Substitutions in an antibody Fv against Alba

The target is the DNA/RNA-binding protein Alba from Thermoplasma volcanium.

Target sequence: MAEENIIFVGKKPTMNYVLAVVTQFNNNANKIIIKARGKTISKAVDVAEITRHKFIPDAKYEEIRLDTETLQGERGSSNVSSIEITLSR

Starting Fv, numbered sequentially along each chain: VH: QITLKESGPTLVKPTQTLTLTCTVSGFSLTKYMVHWIRQPPGKALEWLGVILPQGVTYYNAAFMSRLTITKDNSKNQVVLTMNNMDPVDTATYYCARLGLDTIALDYWGQGTLVTVSS VL: DIQMTQSPSSLSASVGDRVTITCKASQDVRQYLAWYQQKPGKAPKLLIYDATKRHTGVPDRFSGSGYGTDFTFTISSLQPEDIATYFCQQDFSSTWTFGQGTKLEIK

Computed backbone of the complex, before any changes:
Amino acid sequence: MAEENIIFVGKKPTMNYVLAVVTQFNNNANKIIIKARGKTISKAVDVAEITRHKFIPDAKYEEIRLDTETLQGERGSSNVSSIEITLSR
Amino acid sequence: QITLKESGPTLVKPTQTLTLTCTVSGFSLTKYMVHWIRQPPGKALEWLGVILPQGVTYYNAAFMSRLTITKDNSKNQVVLTMNNMDPVDTATYYCARLGLDTIALDYWGQGTLVTVSS
Amino acid sequence: DIQMTQSPSSLSASVGDRVTITCKASQDVRQYLAWYQQKPGKAPKLLIYDATKRHTGVPDRFSGSGYGTDFTFTISSLQPEDIATYFCQQDFSSTWTFGQGTKLEIK
């Protein structure tokens, strides 16, 4: 239930993520969480904005969480910004 | 390569129903949305509507009472149906796809002129 | 509906000239504005998206600028093959609208 309503924004084109979000709303989801880290944060905002303006005009920003995540890698840990954008209708 | 092509009648009588088919190649209707746009002679382009990969449609409010867009993914076809045609509906009709990165109409068909007269 | 008004409606220029066309939206459309070229008898062709970004394969002489309601399209050095009608389009709202077009001719 919870994971079905989460869209992780990565390197695919912006519209791919918009269509995934719109599909969830058209399948009767009431709430979608859009997540991104680092340089894809701006794309996540674009995904939310395009969804609201073009496809799901009654969608509202319910919550926006901004955080710092520590990632473990081959060269030790690093910090990256993260965002969670919750859209509800 | 990416192509779209409109086909259908070029002459329609008033009150008749117009059916146009957009045949696409070089991309999948399961991944891209397709729009219908028309251009009356000497006038601005008018957006008619769009069909999304999952089949949901959005229409221009000015036309929605008489406009239907459907598709067949396996045939690579998007179909425009417009009821109750009138001479003011004389226009060149285009189909176009929305680019996934550009979020703009990046490829258009050549268009087909539809004349509505008795 | 958001109305898009272009200026001028037509213009004539010489090869090598700098050409400027403006587009005004009746409401704020942010950066959600595209510019298209339509040559006589041909389908429209995307030139600029997101107000400023050139589509793949579009020559560097074509550029766009603006944000919100006032947008400018520029051809830095006009070429003979640029004879066309140019029009803007907003894709901010759920009903997409187009400018009336600017017909460009070569003197």
């Amino acid at each position: 239930m919870a994971e079905e309503n989460i869209i992780f924004v990565g390197k695919k084109p912006t519209m791919n993520y918009v269509l995934a979000v719109v599909t969830q709303f058209n399948n009767n989801a009431n709430k979608i969480i859009i997540k991104a880290r680092g340089k894809t944060i701006s794309k996540a905002v674009d995904v939310a904005e395009i969804t609201r303006h073009k496809f799901i005009p009654d969608a509202k920003y319910e919550e926006i969480r901004l955080d710092t995540e520590t990632l473990q890698g081959e060269r030790g840990s690093s910090n990256v910004s993260s965002i969670e954008i919750t859209l509800s209708r | 390569q990416i192509t779209l092509k409109e086909s259908g009648p070029t002459l329609v009588k008033p009150t008749q129903t117009l059916t146009l088919t957009c045949t696409v190649s070089g991309f999948s209707l399961t991944k891209y949305m397709v729009h219908w746009i028309r251009q009356p002679p000497g006038k601005a382009l008018e957006w008619l509507g769009v069909i999304l990969p999952q089949g949901v449609t959005y229409y221009n409010a000015a036309f929605m009472s008489r406009l239907t867009i459907t598709k067949d993914n396996s045939k690579n076809q998007v179909v425009l149906t417009m009821n109750n045609m009138d001479p003011v509906d004389t226009a060149t009709y285009y189909c176009a796809r929305l680019g996934l990165d550009t979020i703009a109409l990046d490829y258009w068909g050549q268009g087909t002129l539809v004349t509505v007269s008795s | 509906d958001i109305q898009m008004t272009q200026s001028p409606s037509s213009l004539s220029a010489s090869v090598g000239d700098r050409v400027t066309i403006t587009c005004k939206a009746s409401q704020d459309v942010r950066q959600y504005l595209a510019w298209y070229q339509q040559k006589p008898g041909k389908a429209p062709k995307l030139l600029i998206y997101d107000a400023t970004k050139r589509h793949t394969g579009v020559p560097d002489r074509f550029s766009g600028s603006g944000y919100g309601t006032d947008f400018t399209f520029t051809i830095s050095s006009l070429q003979p093959e640029d004879i066309a009608t140019y029009f803007c389009q907003q894709d901010f709202s759920s009903t997409w609208t187009f400018g009336q077009g600017t017909k460009l001719e070569i003197k």

All structures and binding effects here are model predictions, and experiments might show something different.

The first mutant, heavy Leu52Trp/light Trp96Asp, has the starting design as its reference. Heavy Leu52 in CDR-H2 rests against Alba Leu19 and Phe55, while light Trp96 in CDR-L3 only grazes Alba Lys54. The mutant ranks far worse and is discarded. No reliable binding pose emerges. Tryptophan may be too bulky for the hydrophobic site, although its effect cannot be separated from that of the new aspartate.

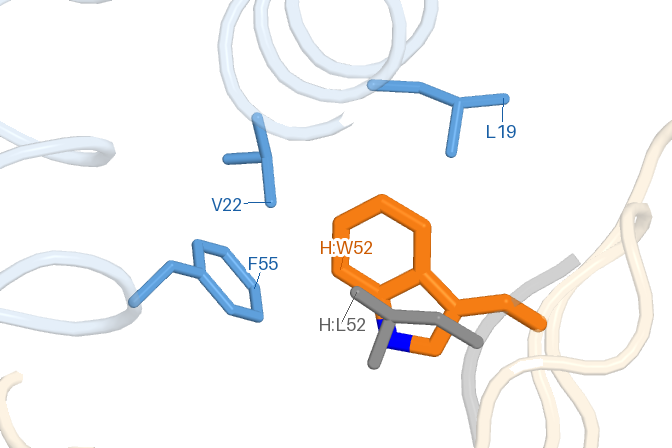
Heavy Leu52Trp with Alba Leu19, Val22 and Phe55, showing the old side chain in gray, the new one in orange and target residues in blue. Throughout, dashed lines are the polar contacts of just the one model drawn; the text follows the consensus of the predictions, so the two can differ.

Heavy Leu52Val/Tyr58Leu changes the same leucine together with a CDR-H2 tyrosine that lies against Alba Phe55 and hydrogen-bonds to its backbone. Predicted affinity falls sharply, and the reference stands. The Fv cannot be placed with confidence, possibly because shortening both side chains leaves Phe55 poorly covered.

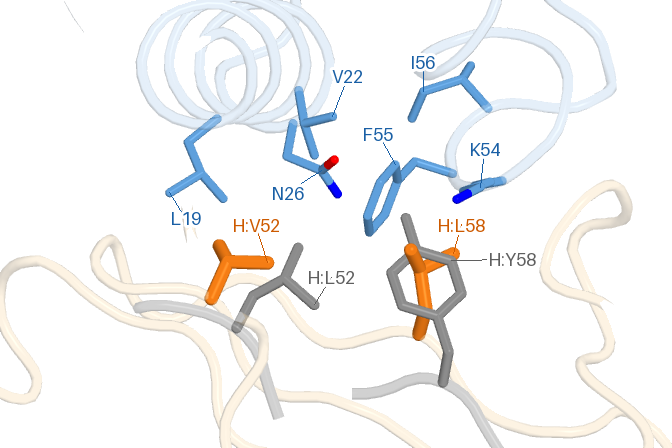
Heavy Leu52Val/Tyr58Leu with Alba Leu19, Val22, Asn26, Lys54, Phe55 and Ile56.

In heavy Gln54Trp/light Ser94Trp, tryptophans replace a CDR-H2 glutamine that hydrogen-bonds to Alba Thr23 and a CDR-L3 serine that touches Alba Lys54. The pair is predicted to be very harmful and is dropped. There is no dependable pose to inspect, but either large ring could crowd a site that held a smaller polar group.

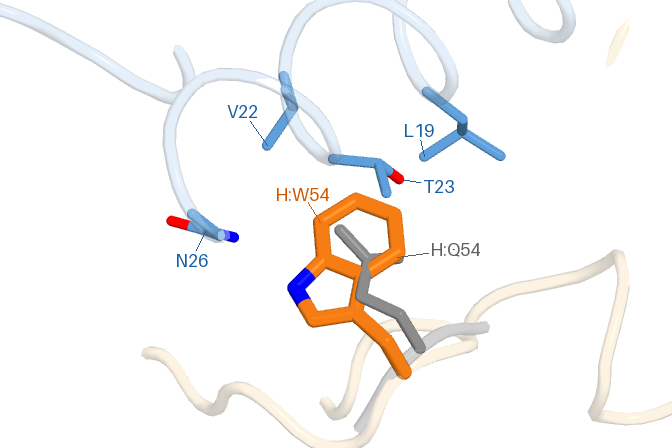
Heavy Gln54Trp with Alba Leu19, Val22, Thr23 and Asn26.

Heavy Gln54Gly/Tyr58Phe alters the side chains that hydrogen-bond to Alba Thr23 and the Phe55 backbone. It ranks worse than the reference and is not kept. Heavy Phe58 still meets Alba Phe55 and also reaches Val22, but heavy Gly54 makes no lasting contact, and both hydrogen bonds are gone. Alba Met15 also exchanges its contact with heavy Ile103 for one with heavy Met33. The lost bonds are a plausible cause, as is added loop flexibility from glycine.

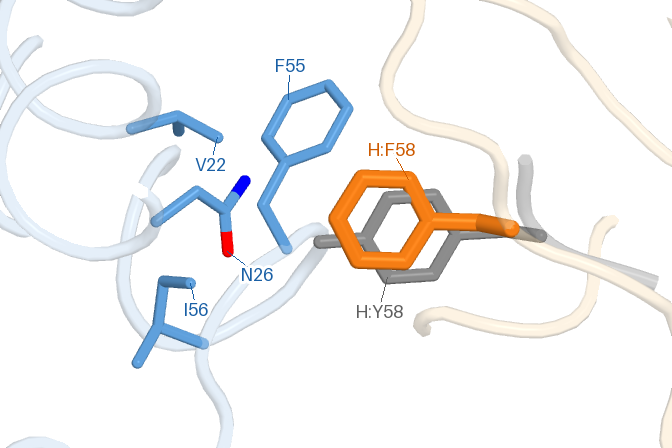
Heavy Tyr58Phe with Alba Val22, Asn26, Phe55 and Ile56.

Heavy Leu52Lys/light Ser93Arg replaces the leucine over Alba Leu19 and Phe55 and a CDR-L3 serine that brushes Alba His53 and Lys54. The substitutions are predicted to weaken binding greatly, so the reference is unchanged. The pose is uncertain. A charge on the hydrophobic patch is a likely penalty, though the arginine may contribute.

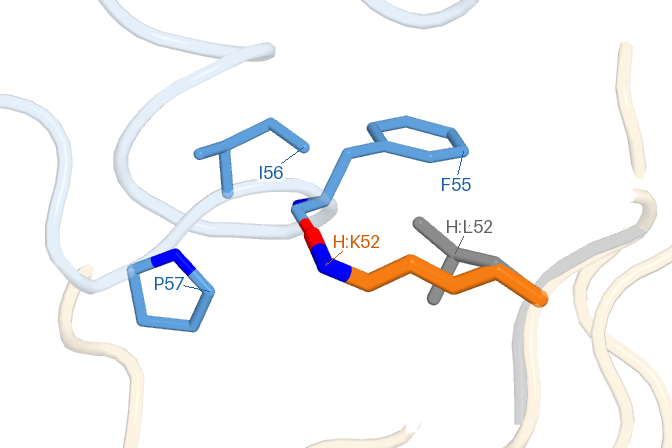
Heavy Leu52Lys with Alba Phe55, Ile56 and Pro57, with the reference Fv overlaid on the mutant pose.

The next mutant is heavy Met33Leu/light Ser94Arg. Heavy Met33 in CDR-H1 contacts Alba Leu19 and Phe55, and light Ser94 sits against Alba Lys54. Predicted affinity rises, and this mutant becomes the reference. Heavy Leu33 keeps the methionine's contacts and adds Alba Met15. Light Arg94 stays against Lys54 and hydrogen-bonds to the backbone of Alba Lys54 and Phe55, while heavy Tyr58 loses its own bond to Phe55. Leucine may fit the hydrophobic patch more closely, and arginine suits the exposed carbonyls at the end of a helix. Either or both could account for the gain.

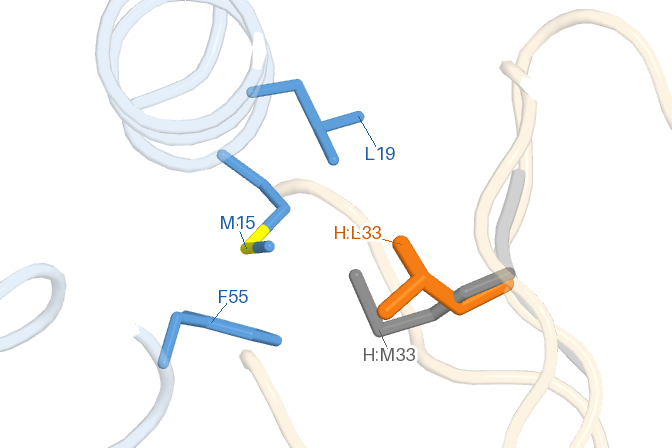
Heavy Met33Leu with Alba Met15, Leu19 and Phe55.

Heavy Ile103Tyr/light Phe92Leu changes a CDR-H3 isoleucine that now touches Alba Thr14, Met15 and Lys54, and a CDR-L3 phenylalanine that leans on Alba His53. This mutant ranks far worse and is set aside. Without a trustworthy pose the reason is conjectural: tyrosine may not fit the isoleucine's space, or His53 may need an aromatic partner.

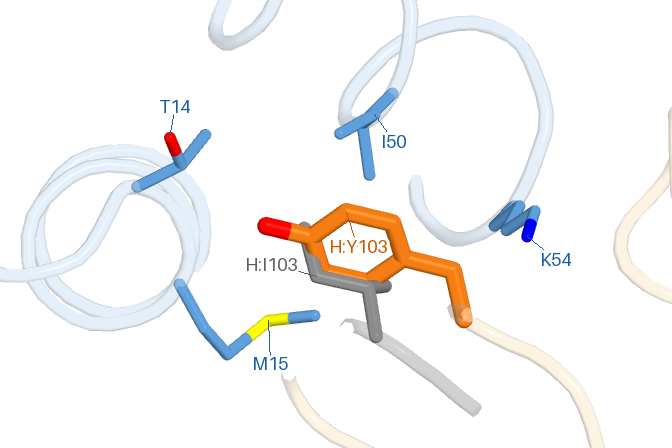
Heavy Ile103Tyr with Alba Thr14, Met15, Ile50 and Lys54.

In heavy Asp101Leu/light Ser93Thr, the original CDR-H3 aspartate contacts Alba Pro13, and the serine only skims Alba His53. A large drop in predicted affinity follows, and neither substitution is retained. No well-defined complex is obtained, and the modest original contacts do not explain so large an effect. One of these residues may help to hold its loop in shape.

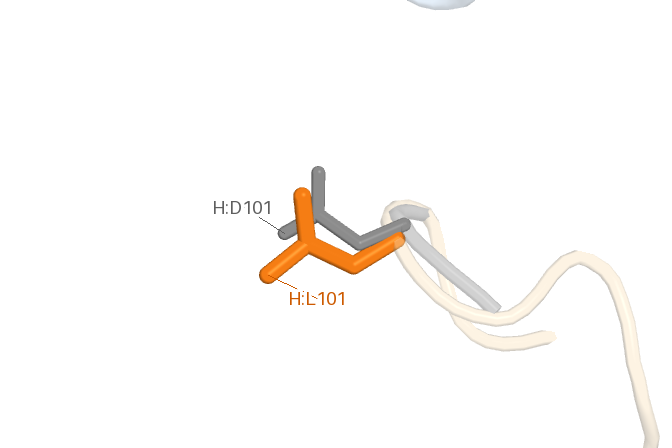
Heavy Asp101Leu, with the reference Fv overlaid on the mutant pose.

Heavy Leu100Arg/light Trp96Gln involves both CDR3 loops. Heavy Leu100 lies against Alba Pro13 and Met15 and shares a main-chain hydrogen bond with Met15, while light Trp96 now rests on Alba Lys54. The pair is predicted to be harmless but no improvement, and the reference stays. Heavy Arg100 preserves the leucine's contacts and adds a hydrogen bond to Alba Asn16, whereas light Gln96 scarcely reaches Lys54. Heavy Tyr58 regains its backbone bond, and light Tyr32 and Phe92 form new interactions with Alba His53. Losses may offset these gains: heavy Leu52 leaves Alba Leu19, heavy Gln54 loses its bond to Thr23, and light Asp91 loses its salt bridge to Lys54.

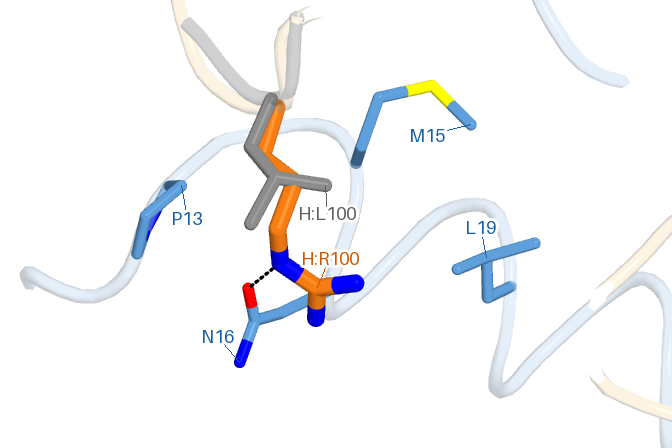
Heavy Leu100Arg with Alba Pro13, Met15, Asn16 and Leu19.

Heavy Leu98Met/light His55Phe replaces a CDR-H3 leucine touching Alba Met15 and a CDR-L2 histidine with no persistent target contact. The mutant ranks better and becomes the reference. Heavy Met98 still touches Met15, and light Phe55 remains off the interface, so the contacts do not explain the gain. Subtle repacking around Met15 or within the Fv is possible.

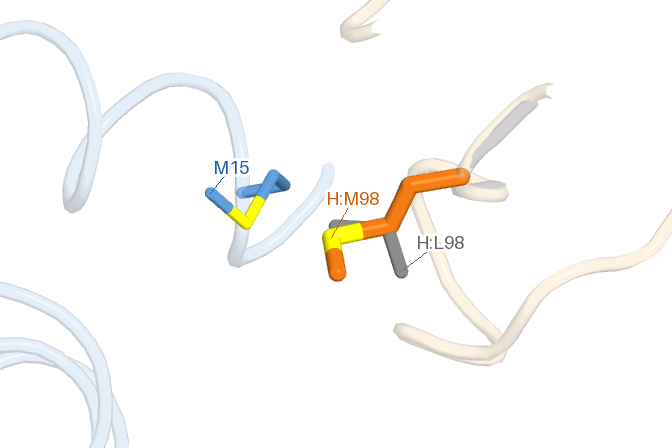
Heavy Leu98Met with Alba Met15.

Light Gln31Arg/Thr52Ser changes residues in CDR-L1 and CDR-L2, neither of which steadily engages Alba. Predicted affinity is about the same, and the pair is not carried forward. Light Arg31 forms a salt bridge with Alba Asp46, but neighboring light Arg30 loses its salt bridge to Alba Glu49 and its hydrogen bond to His53. Light Ser52 stays out of contact. One set of polar interactions appears simply to replace another.

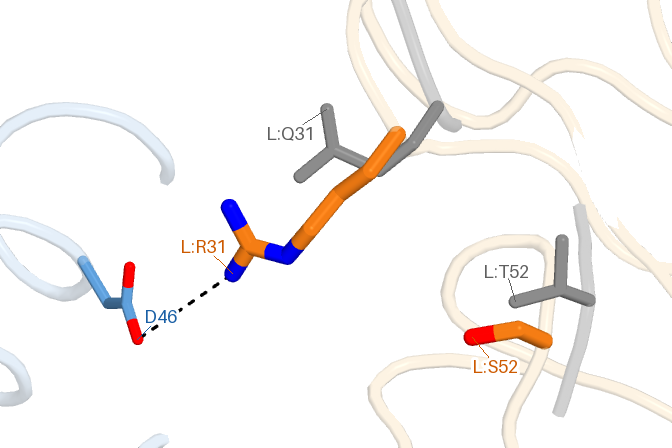
Light Gln31Arg/Thr52Ser with Alba Asp46.

Heavy Val56Ile/light Thr52Ser combines the same CDR-L2 substitution with a change to the CDR-H2 valine that touches Alba Asn26. It ranks about level with the reference, which is retained. Heavy Ile56 reaches Alba Val22 as well as Asn26, light Ser52 again adds no contact, and heavy Ile103 loses a contact with Alba Ile50. The small packing changes may cancel.

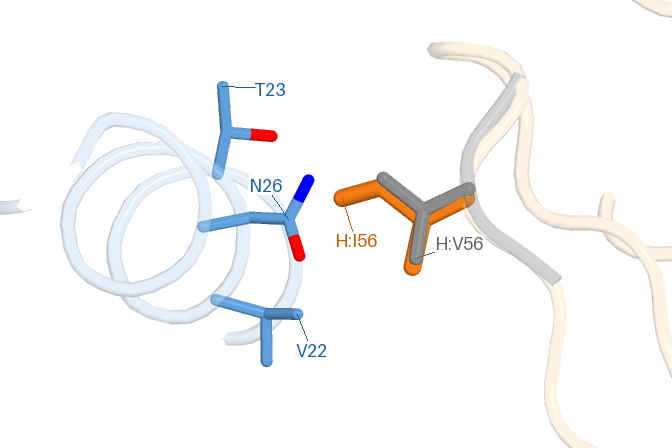
Heavy Val56Ile with Alba Val22, Thr23 and Asn26.

Heavy Met98Gln/light Trp96Ala replaces the methionine against Alba Met15 and the tryptophan against Alba Lys54. The pair is predicted to be slightly helpful, and the mutant becomes the reference. Heavy Gln98 makes only glancing contact with Met15 and Lys54, and light Ala96 has no stable target contact. Lys54 also loses its packing with heavy Ile103 and its hydrogen bond to the light Asp91 backbone, while light Arg94 gains contact with Alba Pro57. These changes are mostly losses and do not readily explain the result, though removing the large ring may let the loops settle.

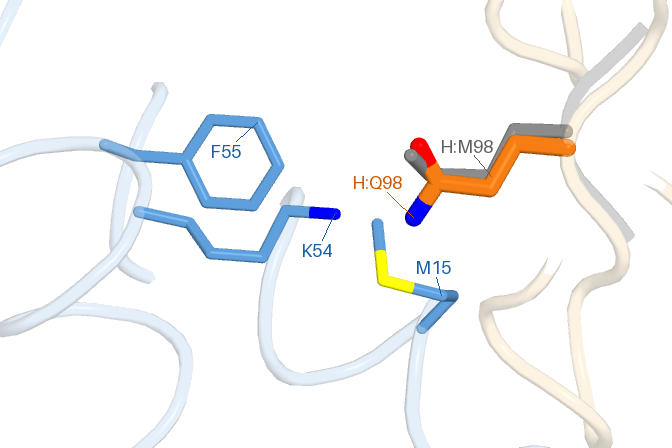
Heavy Met98Gln with Alba Met15, Lys54 and Phe55.

Heavy Val56His/light Asp91Glu changes the valine beside Alba Asn26 and the CDR-L3 aspartate that lies against Alba Lys54 in a salt bridge. Predicted affinity hardly moves, and the reference is kept. Heavy His56 maintains the Asn26 contact, while light Glu91 hydrogen-bonds to Lys54 through its backbone in place of the salt bridge. Light Arg30 and Arg94 gain packing against Alba Glu49 and Lys54, respectively, but Arg30 loses its bond to His53 and heavy Leu100 disengages from Alba Met15. The gains and losses plausibly balance.

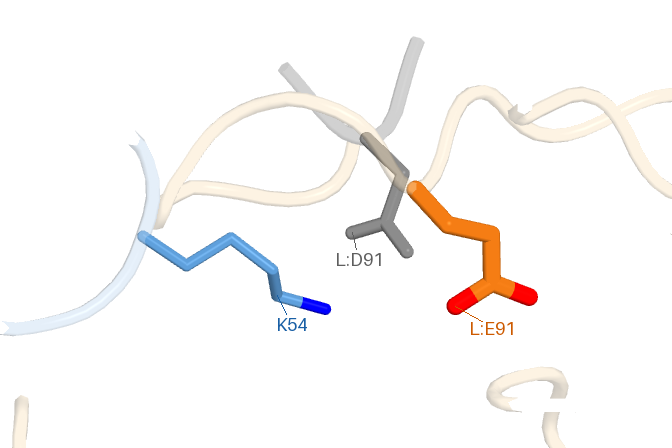
Light Asp91Glu with Alba Lys54.

The best design overall carries heavy Met33Leu/Leu98Gln and light His55Phe/Ser94Arg/Trp96Ala. It ranks far better than the starting design, and its interface is predicted with moderate confidence.

Final Fv: VH: QITLKESGPTLVKPTQTLTLTCTVSGFSLTKYLVHWIRQPPGKALEWLGVILPQGVTYYNAAFMSRLTITKDNSKNQVVLTMNNMDPVDTATYYCARQGLDTIALDYWGQGTLVTVSS VL: DIQMTQSPSSLSASVGDRVTITCKASQDVRQYLAWYQQKPGKAPKLLIYDATKRFTGVPDRFSGSGYGTDFTFTISSLQPEDIATYFCQQDFSRTATFGQGTKLEIK

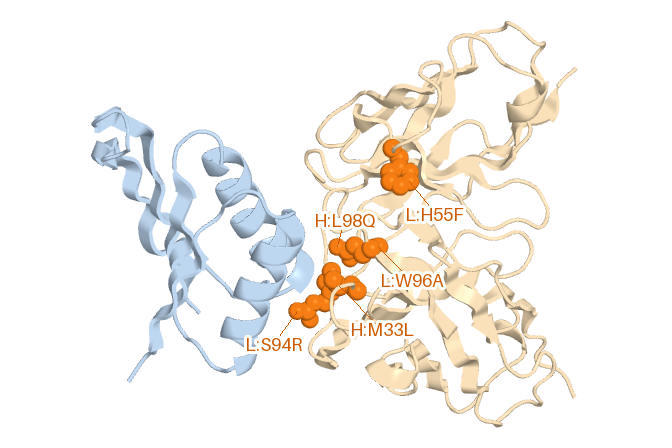
The final complex, with Alba in pale blue, the Fv in pale orange and side chains that differ from the start as orange spheres.

The predictions favor a binder that covers Alba Met15, Leu19 and Phe55 with medium-sized aliphatic side chains, here heavy Leu33, Leu52 and Ile103, and surrounds that patch with polar partners. In the final model, heavy Gln54 hydrogen-bonds to Alba Thr23, and heavy Tyr58 and light Arg94 both bond to the target backbone around Phe55. Light Asp91 pairs with Alba Lys54, light Arg30 with Glu49, and light Phe92 offers an aromatic face to His53. Heavy Leu100 and Asp101 cover Alba Pro13. There is latitude at heavy 56, 98 and 100, light 91 accepts glutamate, and light 96 does not need a large ring.

The predictions disfavor every mutant that makes heavy Leu52 larger, smaller or charged, as well as removal of the hydrogen-bonding groups at heavy 54 and 58 together. They also argue against tryptophans at heavy 54 and light 94, heavy Ile103Tyr/light Phe92Leu, and heavy Asp101Leu/light Ser93Thr. Because all substitutions come in pairs, preferences at single positions remain inferences. New contacts at the rim, with Alba Asn16, Val22 or Asp46, bring no predicted benefit in these mutants, each of which gives up existing contacts.